# Substitutions in a minibinder against an Acidovorax DUF995 protein

The target was a DUF995 domain-containing protein from an unclassified Acidovorax.

Target sequence: MLVPLACAAPPETKLTTAQIRAMLGGHHVTDGRHWGHEYRLDGRMERSENGRTRSGRWSVQNNKLCLLLPEVGKVSPVCFDVGRVKGGELQYRDAGSVVYEGTVIKSPSR

Starting binder, 80 residues: QLPRRDRREIRRIYRELRRREPWDDDDYRDLARRLRRVLRRLPPGQAPPGTRAFLASDYPSPRYLERFLERNYGRSLLAQ

Folding the sequences together gives this model.
């Protein structure tokens, strides 16, 4: 059994389908500065960036978060591996490379 | 393979990413926008792996941009 050491690229714990649903459903994920995703329990999502809100859909299957984003194309979703690193941040990876990095927060009250 | 214009732009983007200076958010946004323009000019069958994931994010991490370029274009092209 290998115990990860602290280094420039710390290891992540890959999340399963059930864990991703539990972590994201009804919550927001944001980097606190540039982007935010709201993941609604009915499979809708809202993306905000630069003051613009865009709609999409999310689903989880085969241990991947899949986003159907009309502005990227209607053909098929973009799917990511989801990992959690020390400190509690989530990383969405495409072919091993981090595309999104953020923290889960509860939906804002109102 | 890539047109000369596109190879030069990719090298310029990579060089700017490799500079170790503080960048504000607009600088990263500009680099990402420039790379999107190159990627959108490619024929559908020639887009490198990860292009759709890249196009999904308006603010990909600086490490992602760097690794995307290195993975898809190699150090020899990027060093020229």
């Amino acid at each position: 059994m290998l115990v990860p050491l602290a280094c420039a690229a710390p290891p992540e714990t890959k999340l399963t389908t059930a864990q991703i649903r539990a972590m994201l459903g009804g919550h927001h994920v944001t980097d606190g500065r540039h982007w935010g995703h709201e993941y609604r329990l009915d499979g809708r999502m809202e993306r905000s960036e630069n003051g613009r809100t865009r709609s999409g859909r999310w689903s989880v299957q085969n241990n991947k978060l899949c986003l159907l984003l009309p502005e990227v194309g209607k053909v098929s979703p973009v799917c990511f591996d989801v990992g959690r690193v020390k400190g509690g941040e989530l990383q969405y990876r495409d072919a091993g490379s981090v595309v999104y990095e953020g923290t889960v927060i509860k939906s804002p009250s109102r | 393979q890539l047109p000369r214009r596109d190879r030069r732009e990719i090298r310029r983007i990579y060089r700017e990413l490799r500079r170790r200076e503080p960048w504000d958010d607009d600088d990263y946004r500009d680099l990402a926008r420039r790379l999107r323009r190159v990627l959108r000019r490619l024929p559908p069958g020639q887009a490198p792996p990860g292009t759709r994931a890249f196009l999904a994010s308006d603010y990909p991490s600086p490490r992602y941009l760097e690794r995307f370029l290195e993975r898809n274009y190699g150090r020899s092209l990027l060093a020229q």

All structures and effects described here came from computation, and none was measured in an experiment.

## R67E

R67E came out far ahead of the starting binder in the prediction. Arg67, in the binder's fourth helix, had only grazed the target's Ser97, whereas Glu67 hydrogen-bonded to it, probably because a carboxylate is a good acceptor for a serine hydroxyl. The gain came despite losses elsewhere, including the hydrogen bond from binder Arg29 to target Asn50. This candidate became the working design.

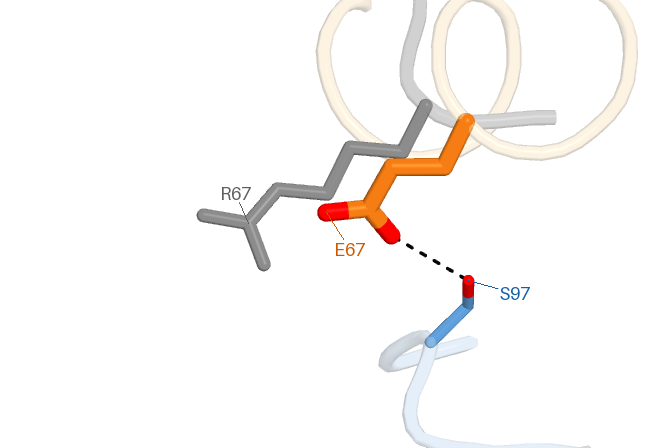
R67E beside target Ser97, with the old side chain in gray, the new one in orange and target residues in blue. Dashes in these pictures mark polar contacts in a single prediction; only those that persist from model to model count as bonds in the text.

## D30R

D30R left predicted binding about where it was. Neither aspartate nor arginine at this site in the second helix made a lasting contact with the target, which may explain why reversing the charge mattered so little. Asp30 was kept.

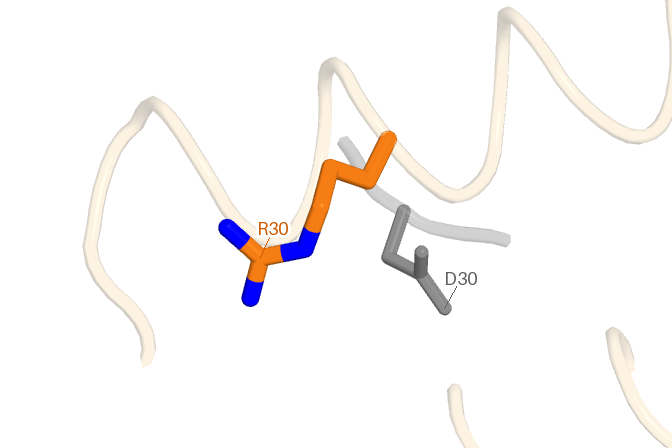
D30R, with no target residue near enough to be drawn.

## R52E

R52E made a much poorer predicted binder. In the third helix, Arg52 had lain against the target's Val72, Ser76 and Val78 and hydrogen-bonded to the backbone of Ser76 and Pro77. Glu52 rested only against Val75. Glutamate is shorter and cannot donate to backbone carbonyls, so it probably could replace neither arginine's packing nor its polar tip. Arg52 stayed.

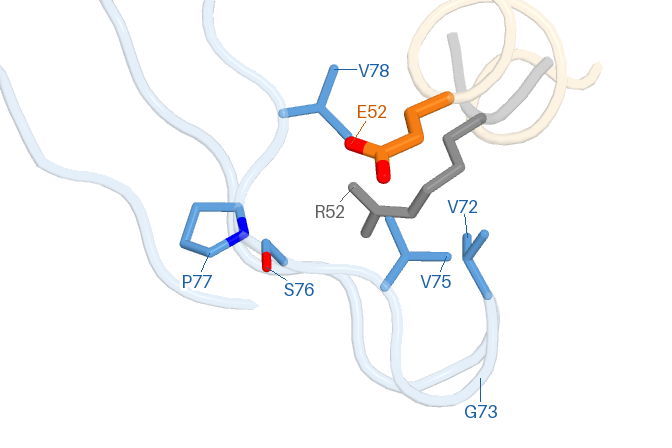
R52E with target Val72, Gly73 and Val75 through Val78.

## Y64K

With Y64K, the binder was far less likely to bind, by the model. Tyr64, in the fourth helix, had covered Ser97 and Val99 on a target strand. The lysine variant could not be placed reliably, so its contacts were unknown. A flexible, charged chain may be a poor substitute for a broad ring on this surface, and the substitution was dropped.

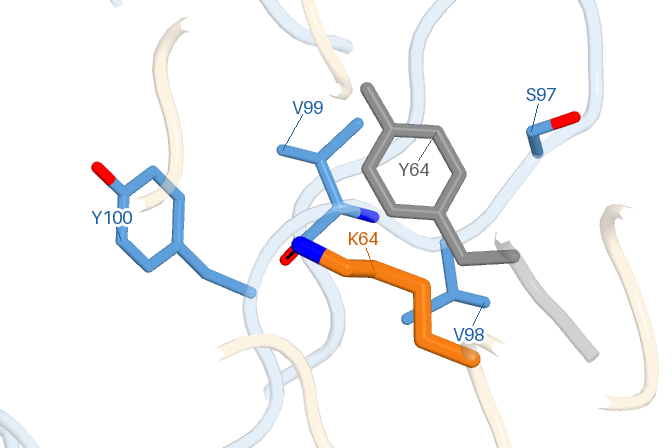
Y64K with target Ser97, Val98, Val99 and Tyr100.

## R71V

R71V was computed to be strongly unfavorable and was not kept. From the fourth helix, Arg71 had hydrogen-bonded to the target's Ser97 and the backbone of Ala95; the short, nonpolar valine merely brushed that region. The binder also lost the bonds from Glu67 to Ser97 and from the Ala56 backbone to target Tyr100. A new salt bridge between binder Arg63 and target Glu101 evidently did not compensate.

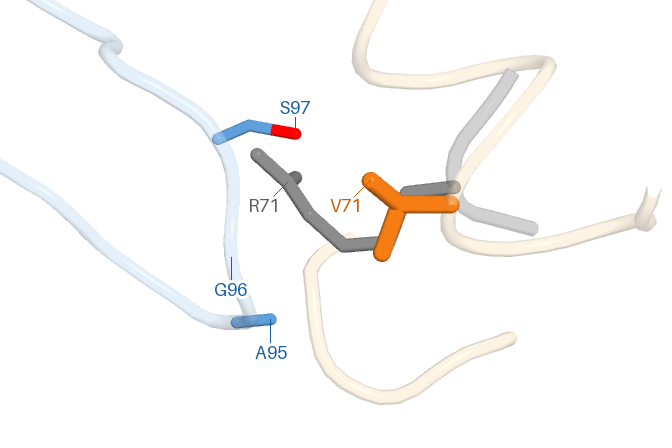
R71V near target Ala95, Gly96 and Ser97, with the old binder laid onto the new pose.

## A53S

A53S fell far behind the working design in the prediction. Ala53, in the third helix, had sat against the target's Asp94. Serine kept that contact, hydrogen-bonded to Asp94 and touched Phe80, but binder Glu67 and Arg71 both lost their bonds to Ser97, and binder Asp25 lost its salt bridge to target Arg33. Accommodating the hydroxyl may have disturbed the fit elsewhere. Alanine was retained.

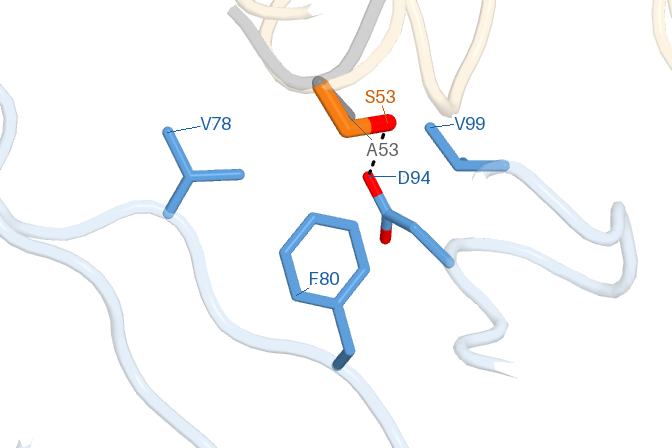
A53S with target Val78, Phe80, Asp94 and Val99.

## G50H

G50H was computed to be roughly neutral. Gly50, in a binder loop, had scarcely reached the target's Asp94, while histidine leaned against it and formed a hydrogen bond. There was apparently room for a ring, but the added contact brought no clear benefit, and glycine remained.

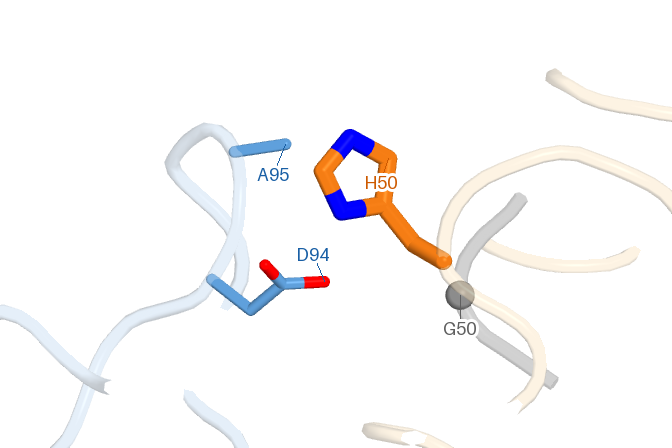
G50H beside target Asp94 and Ala95.

## R71N

R71N left the binder much less likely to bind, by the model. Asparagine preserved a hydrogen bond to the target's Ser97 but not the one to the Ala95 backbone. As with valine, the bonds from binder Glu67 to Ser97 and from the Ala56 backbone to Tyr100 disappeared. Polarity alone seemed insufficient without arginine's reach or charge, so Arg71 stayed.

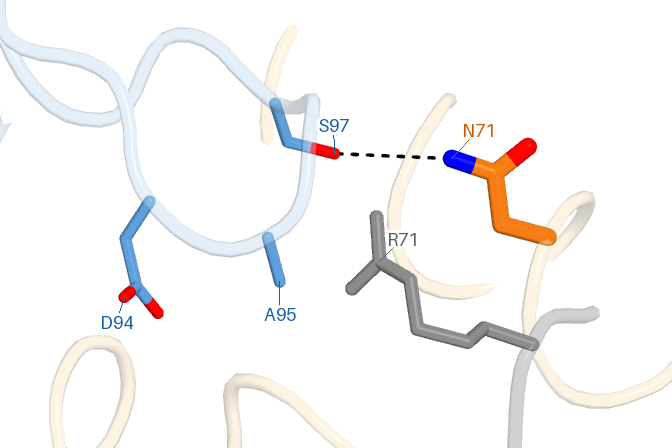
R71N with target Asp94, Ala95 and Ser97.

## R29Q

R29Q gave a better predicted binder. Neither Arg29 nor Gln29, in the second helix, held a steady contact with the target. The differences appeared in a binder loop, where Asp58 gained a hydrogen bond to target Tyr100 and the Tyr59 backbone gained one to target Glu49. The effect seemed indirect, and the contacts did not reveal how it arose. The working design now carried R67E+R29Q.

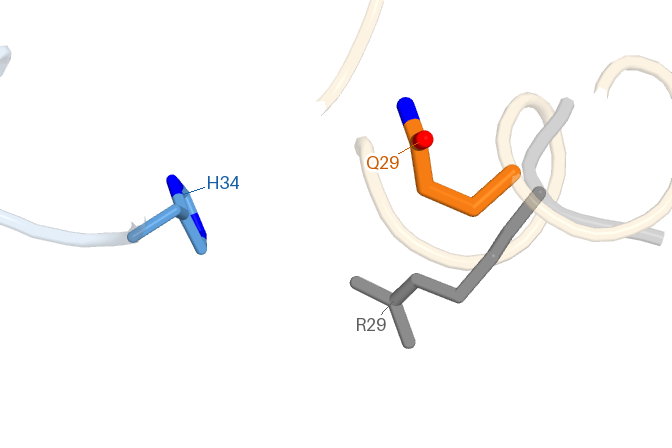
R29Q near target His34.

## R71N on the Gln29 background

In the updated working design, R71N again came out far behind in the prediction. Arg71 had still been bonded to the target's Ser97 and Ala95 backbone, and this time the asparagine variant yielded no dependable pose. Gln29 evidently had not eased the need for arginine, which was retained.

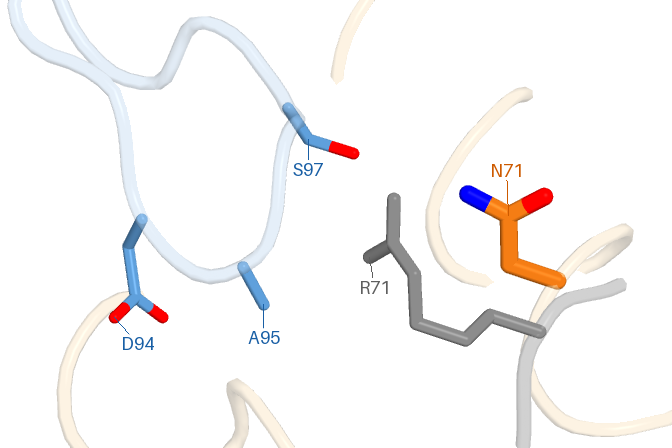
R71N on the Gln29 background, with target Asp94, Ala95 and Ser97.

## L55I

L55I made an equally good predicted binder, or nearly so. Leucine and isoleucine at this third-helix position both just skimmed the target's Val72. Moving the branch point probably meant little at such a marginal contact, and Leu55 was kept.

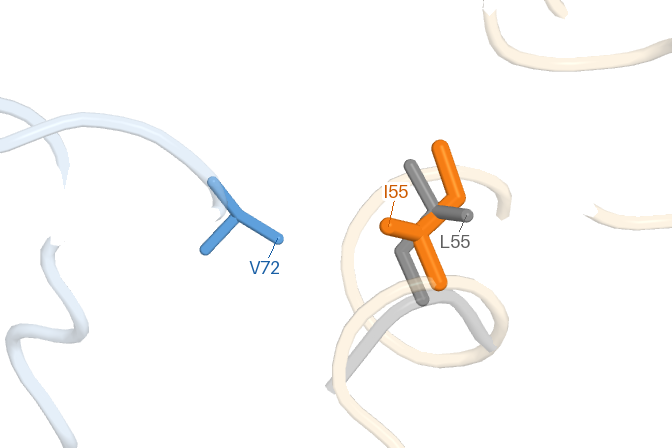
L55I beside target Val72.

## L55E

The prediction put L55E about level with the working design. Glutamate lay more fully against the target's Val72 than leucine had, while the backbone of binder Tyr59 lost its bond to target Glu49. Tolerance of both isoleucine and a charged residue suggested an undemanding site at the interface edge. The substitution was not adopted.

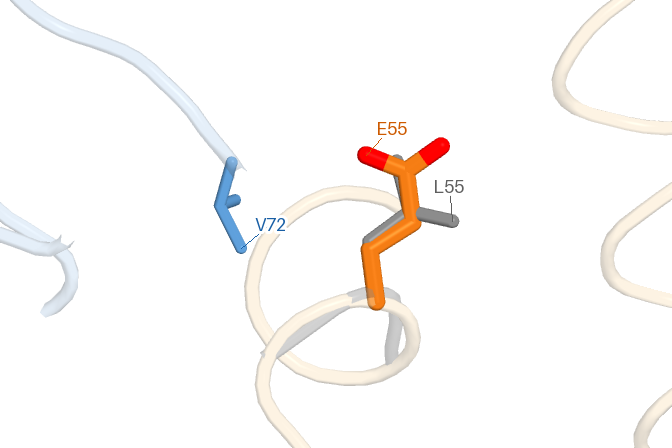
L55E beside target Val72.

## R71T

R71T was computed to be highly unfavorable and was set aside. The model could not settle on a placement for this variant, so no new contacts could be read. Like valine and asparagine, threonine is short and uncharged, and presumably could not span the target's Ser97 and Ala95 backbone as arginine had.

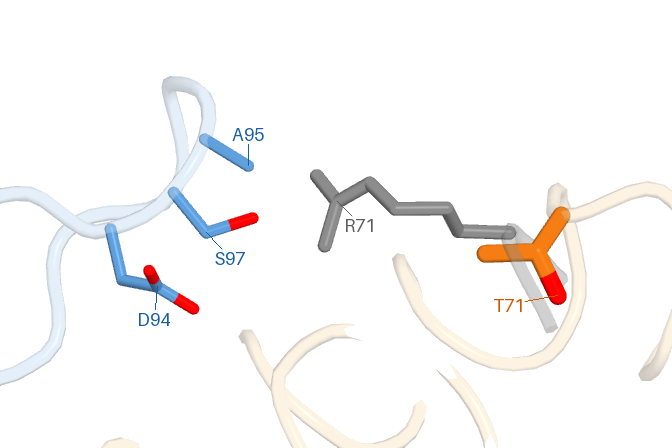
R71T near target Asp94, Ala95 and Ser97, with the variant laid onto the earlier design's pose.

## D58E

D58E left the binder about as likely to bind, by the model. From its loop, Asp58 had formed salt bridges with the target's Arg47 and Arg54, hydrogen-bonded to His37 and Tyr100, and nestled against Trp35 and Tyr100, with the like-charged Glu49 close by.

Glu58 kept the salt bridges but gave up the ring contacts, bonded to Glu49 through its backbone and approached another target acid, Glu71. Binder Arg52, Tyr59 and Arg71 also lost hydrogen bonds. The unchanged outcome suggested that charge pairing mattered more here than exact geometry. Asp58 remained.

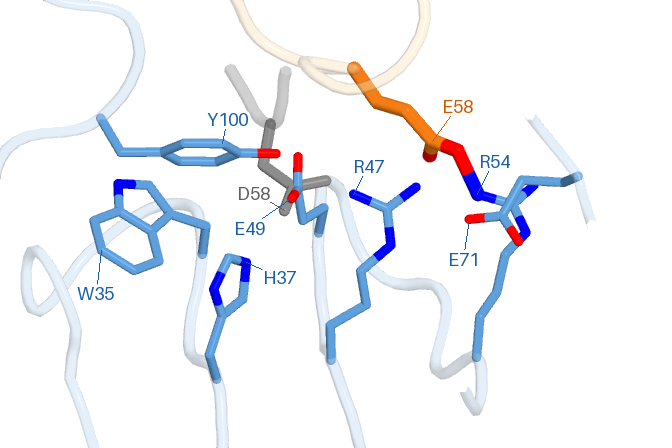
D58E among target Trp35, His37, Arg47, Glu49, Arg54, Glu71 and Tyr100.

## Y59H

Y59H had little effect on predicted binding. Tyr59 had rested against the target's His34 and hydrogen-bonded to it, with its backbone bonded to Glu49. Histidine kept only the packing, and neighboring binder Asp58 lost its bond to target Tyr100. These hydrogen bonds appeared individually dispensable, although the candidate offered no reason to replace tyrosine.

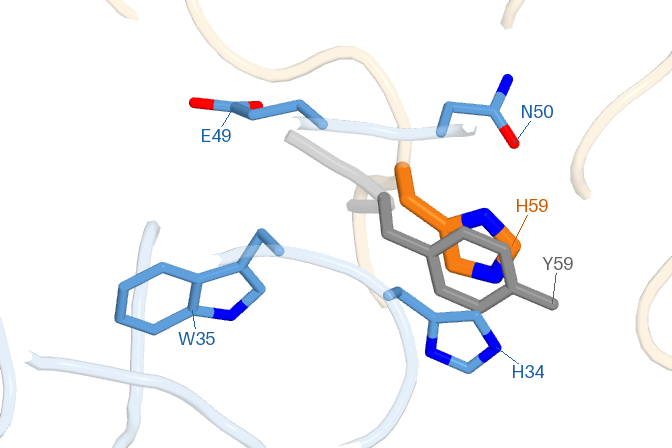
Y59H with target His34, Trp35, Glu49 and Asn50.

## Y59K

Y59K finished roughly even with the working design in the prediction. Lysine both lay against the target's His34 and hydrogen-bonded to it, so a ring seemed unnecessary. The backbone bond to target Glu49 passed from binder position 59 to Asp58, which lost its contacts with Trp35, His37 and Arg47. Even that salt bridge thus appeared expendable while the one to Arg54 persisted. Tyr59 was kept.

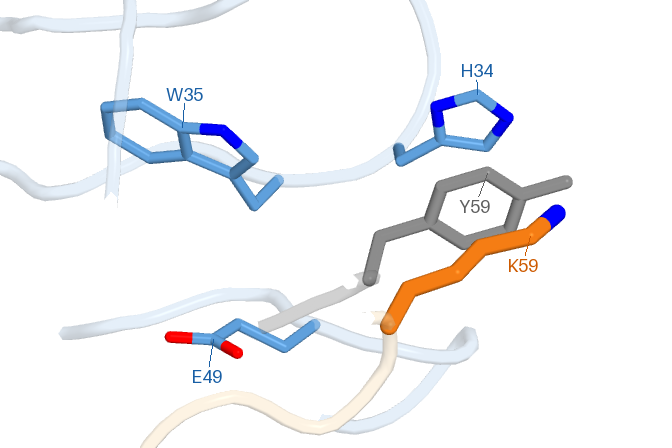
Y59K with target His34, Trp35 and Glu49.

## E67K

E67K produced a far poorer predicted binder and was discarded. Lysine made only glancing contact with the target's Ser97, as the original arginine had, in place of glutamate's hydrogen bond. Binder Asp58 also lost its hold on target His37 and Tyr100, and new packing elsewhere did not make up the difference. Both basic residues had now trailed glutamate, suggesting that this position suited an acidic acceptor.

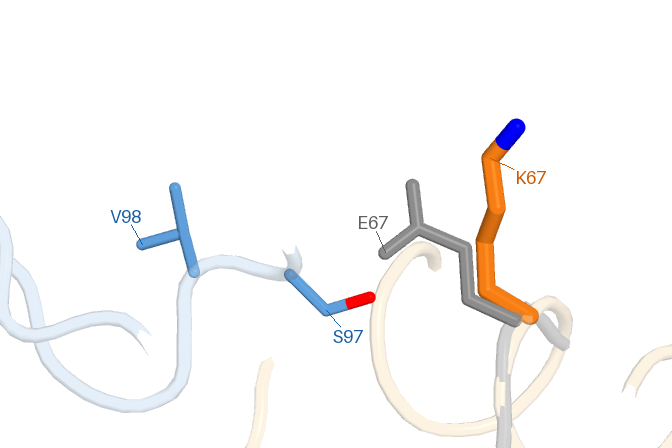
E67K beside target Ser97 and Val98.

## R63L

By the model, R63L made binding far less likely. Neither arginine nor leucine at this fourth-helix position touched the target consistently, and the only contact lost was from the binder's Tyr59 backbone to target Glu49. L55E and Y59H had shed that bond without penalty, so the contacts did not explain the result. Arg63 stayed.

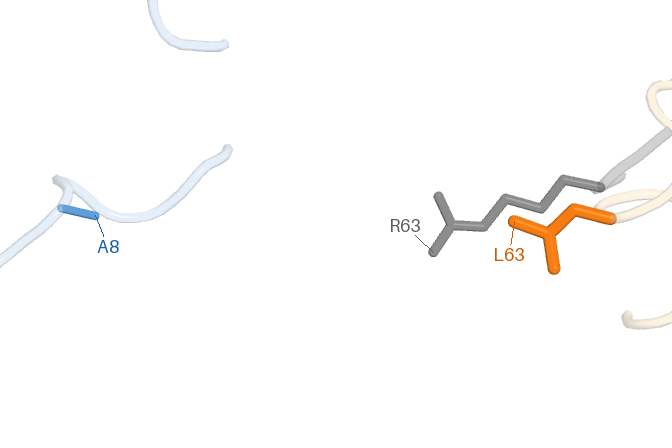
R63L near target Ala8.

## Y64F

Y64F came out a long way behind in the prediction. Phenylalanine still covered the target's Ser97 and Val99, but the binder shifted. Its Ser61 picked up contacts with Val98 and Val99, while Arg52 left Val72 and Val78 and the Ala56 backbone lost its bond to Tyr100. Together with Y64K, this suggested that both ring and hydroxyl helped to hold the pose, although the hydroxyl had shown no hydrogen bond to the target. Tyr64 was retained.

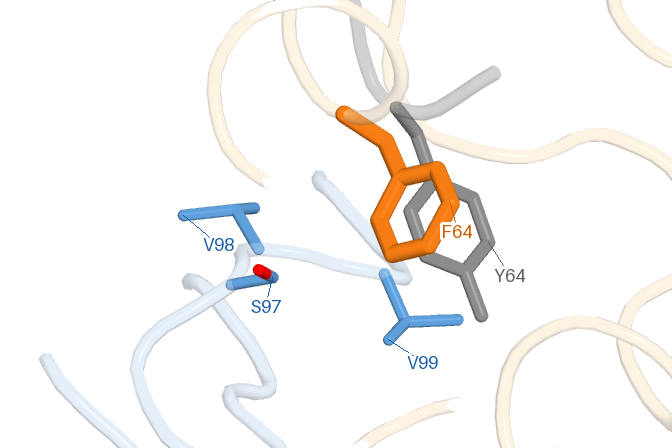
Y64F with target Ser97, Val98 and Val99.

## The final design

The best design overall carried R67E+R29Q. It was a far better predicted binder than the starting sequence, and its interface was modelled with confidence.

Final sequence: QLPRRDRREIRRIYRELRRREPWDDDDYQDLARRLRRVLRRLPPGQAPPGTRAFLASDYPSPRYLEEFLERNYGRSLLAQ

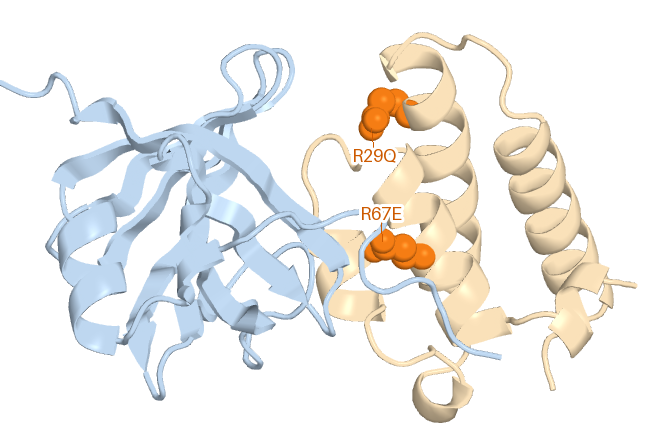
The whole final complex, with the target in pale blue, the binder in pale orange and side chains that differ from the start as orange spheres.

## What this target wants from a binder

The predictions favored a specific set of fourth-helix side chains facing the target's Ala95 to Val99 stretch: tyrosine at binder position 64 to cover Ser97 and Val99, glutamate at 67 to bond with Ser97, and arginine at 71 to reach both Ser97 and the Ala95 backbone. In the third helix, they favored Arg52 against the target's Val72, Val78 and Ser76–Pro77 backbone, and a small, nonpolar Ala53 beside Phe80 and Asp94. The binder's Ala56 backbone added bonds to target Arg47 and Tyr100.

The binder loop was more forgiving. Either acid served at 58 opposite the target's Arg47 and Arg54, and tyrosine, histidine or lysine served at 59 against His34. Binder positions 30, 50 and 55 tolerated the substitutions tried. Gln29 and Arg63 were preferred without steady target contacts of their own.

The predictions argued against glutamate at binder position 52, serine at 53, leucine at 63, lysine or even phenylalanine at 64, a basic residue at 67 and short side chains at 71. An added local hydrogen bond did not ensure better predicted binding, particularly when those around target Ser97 were lost.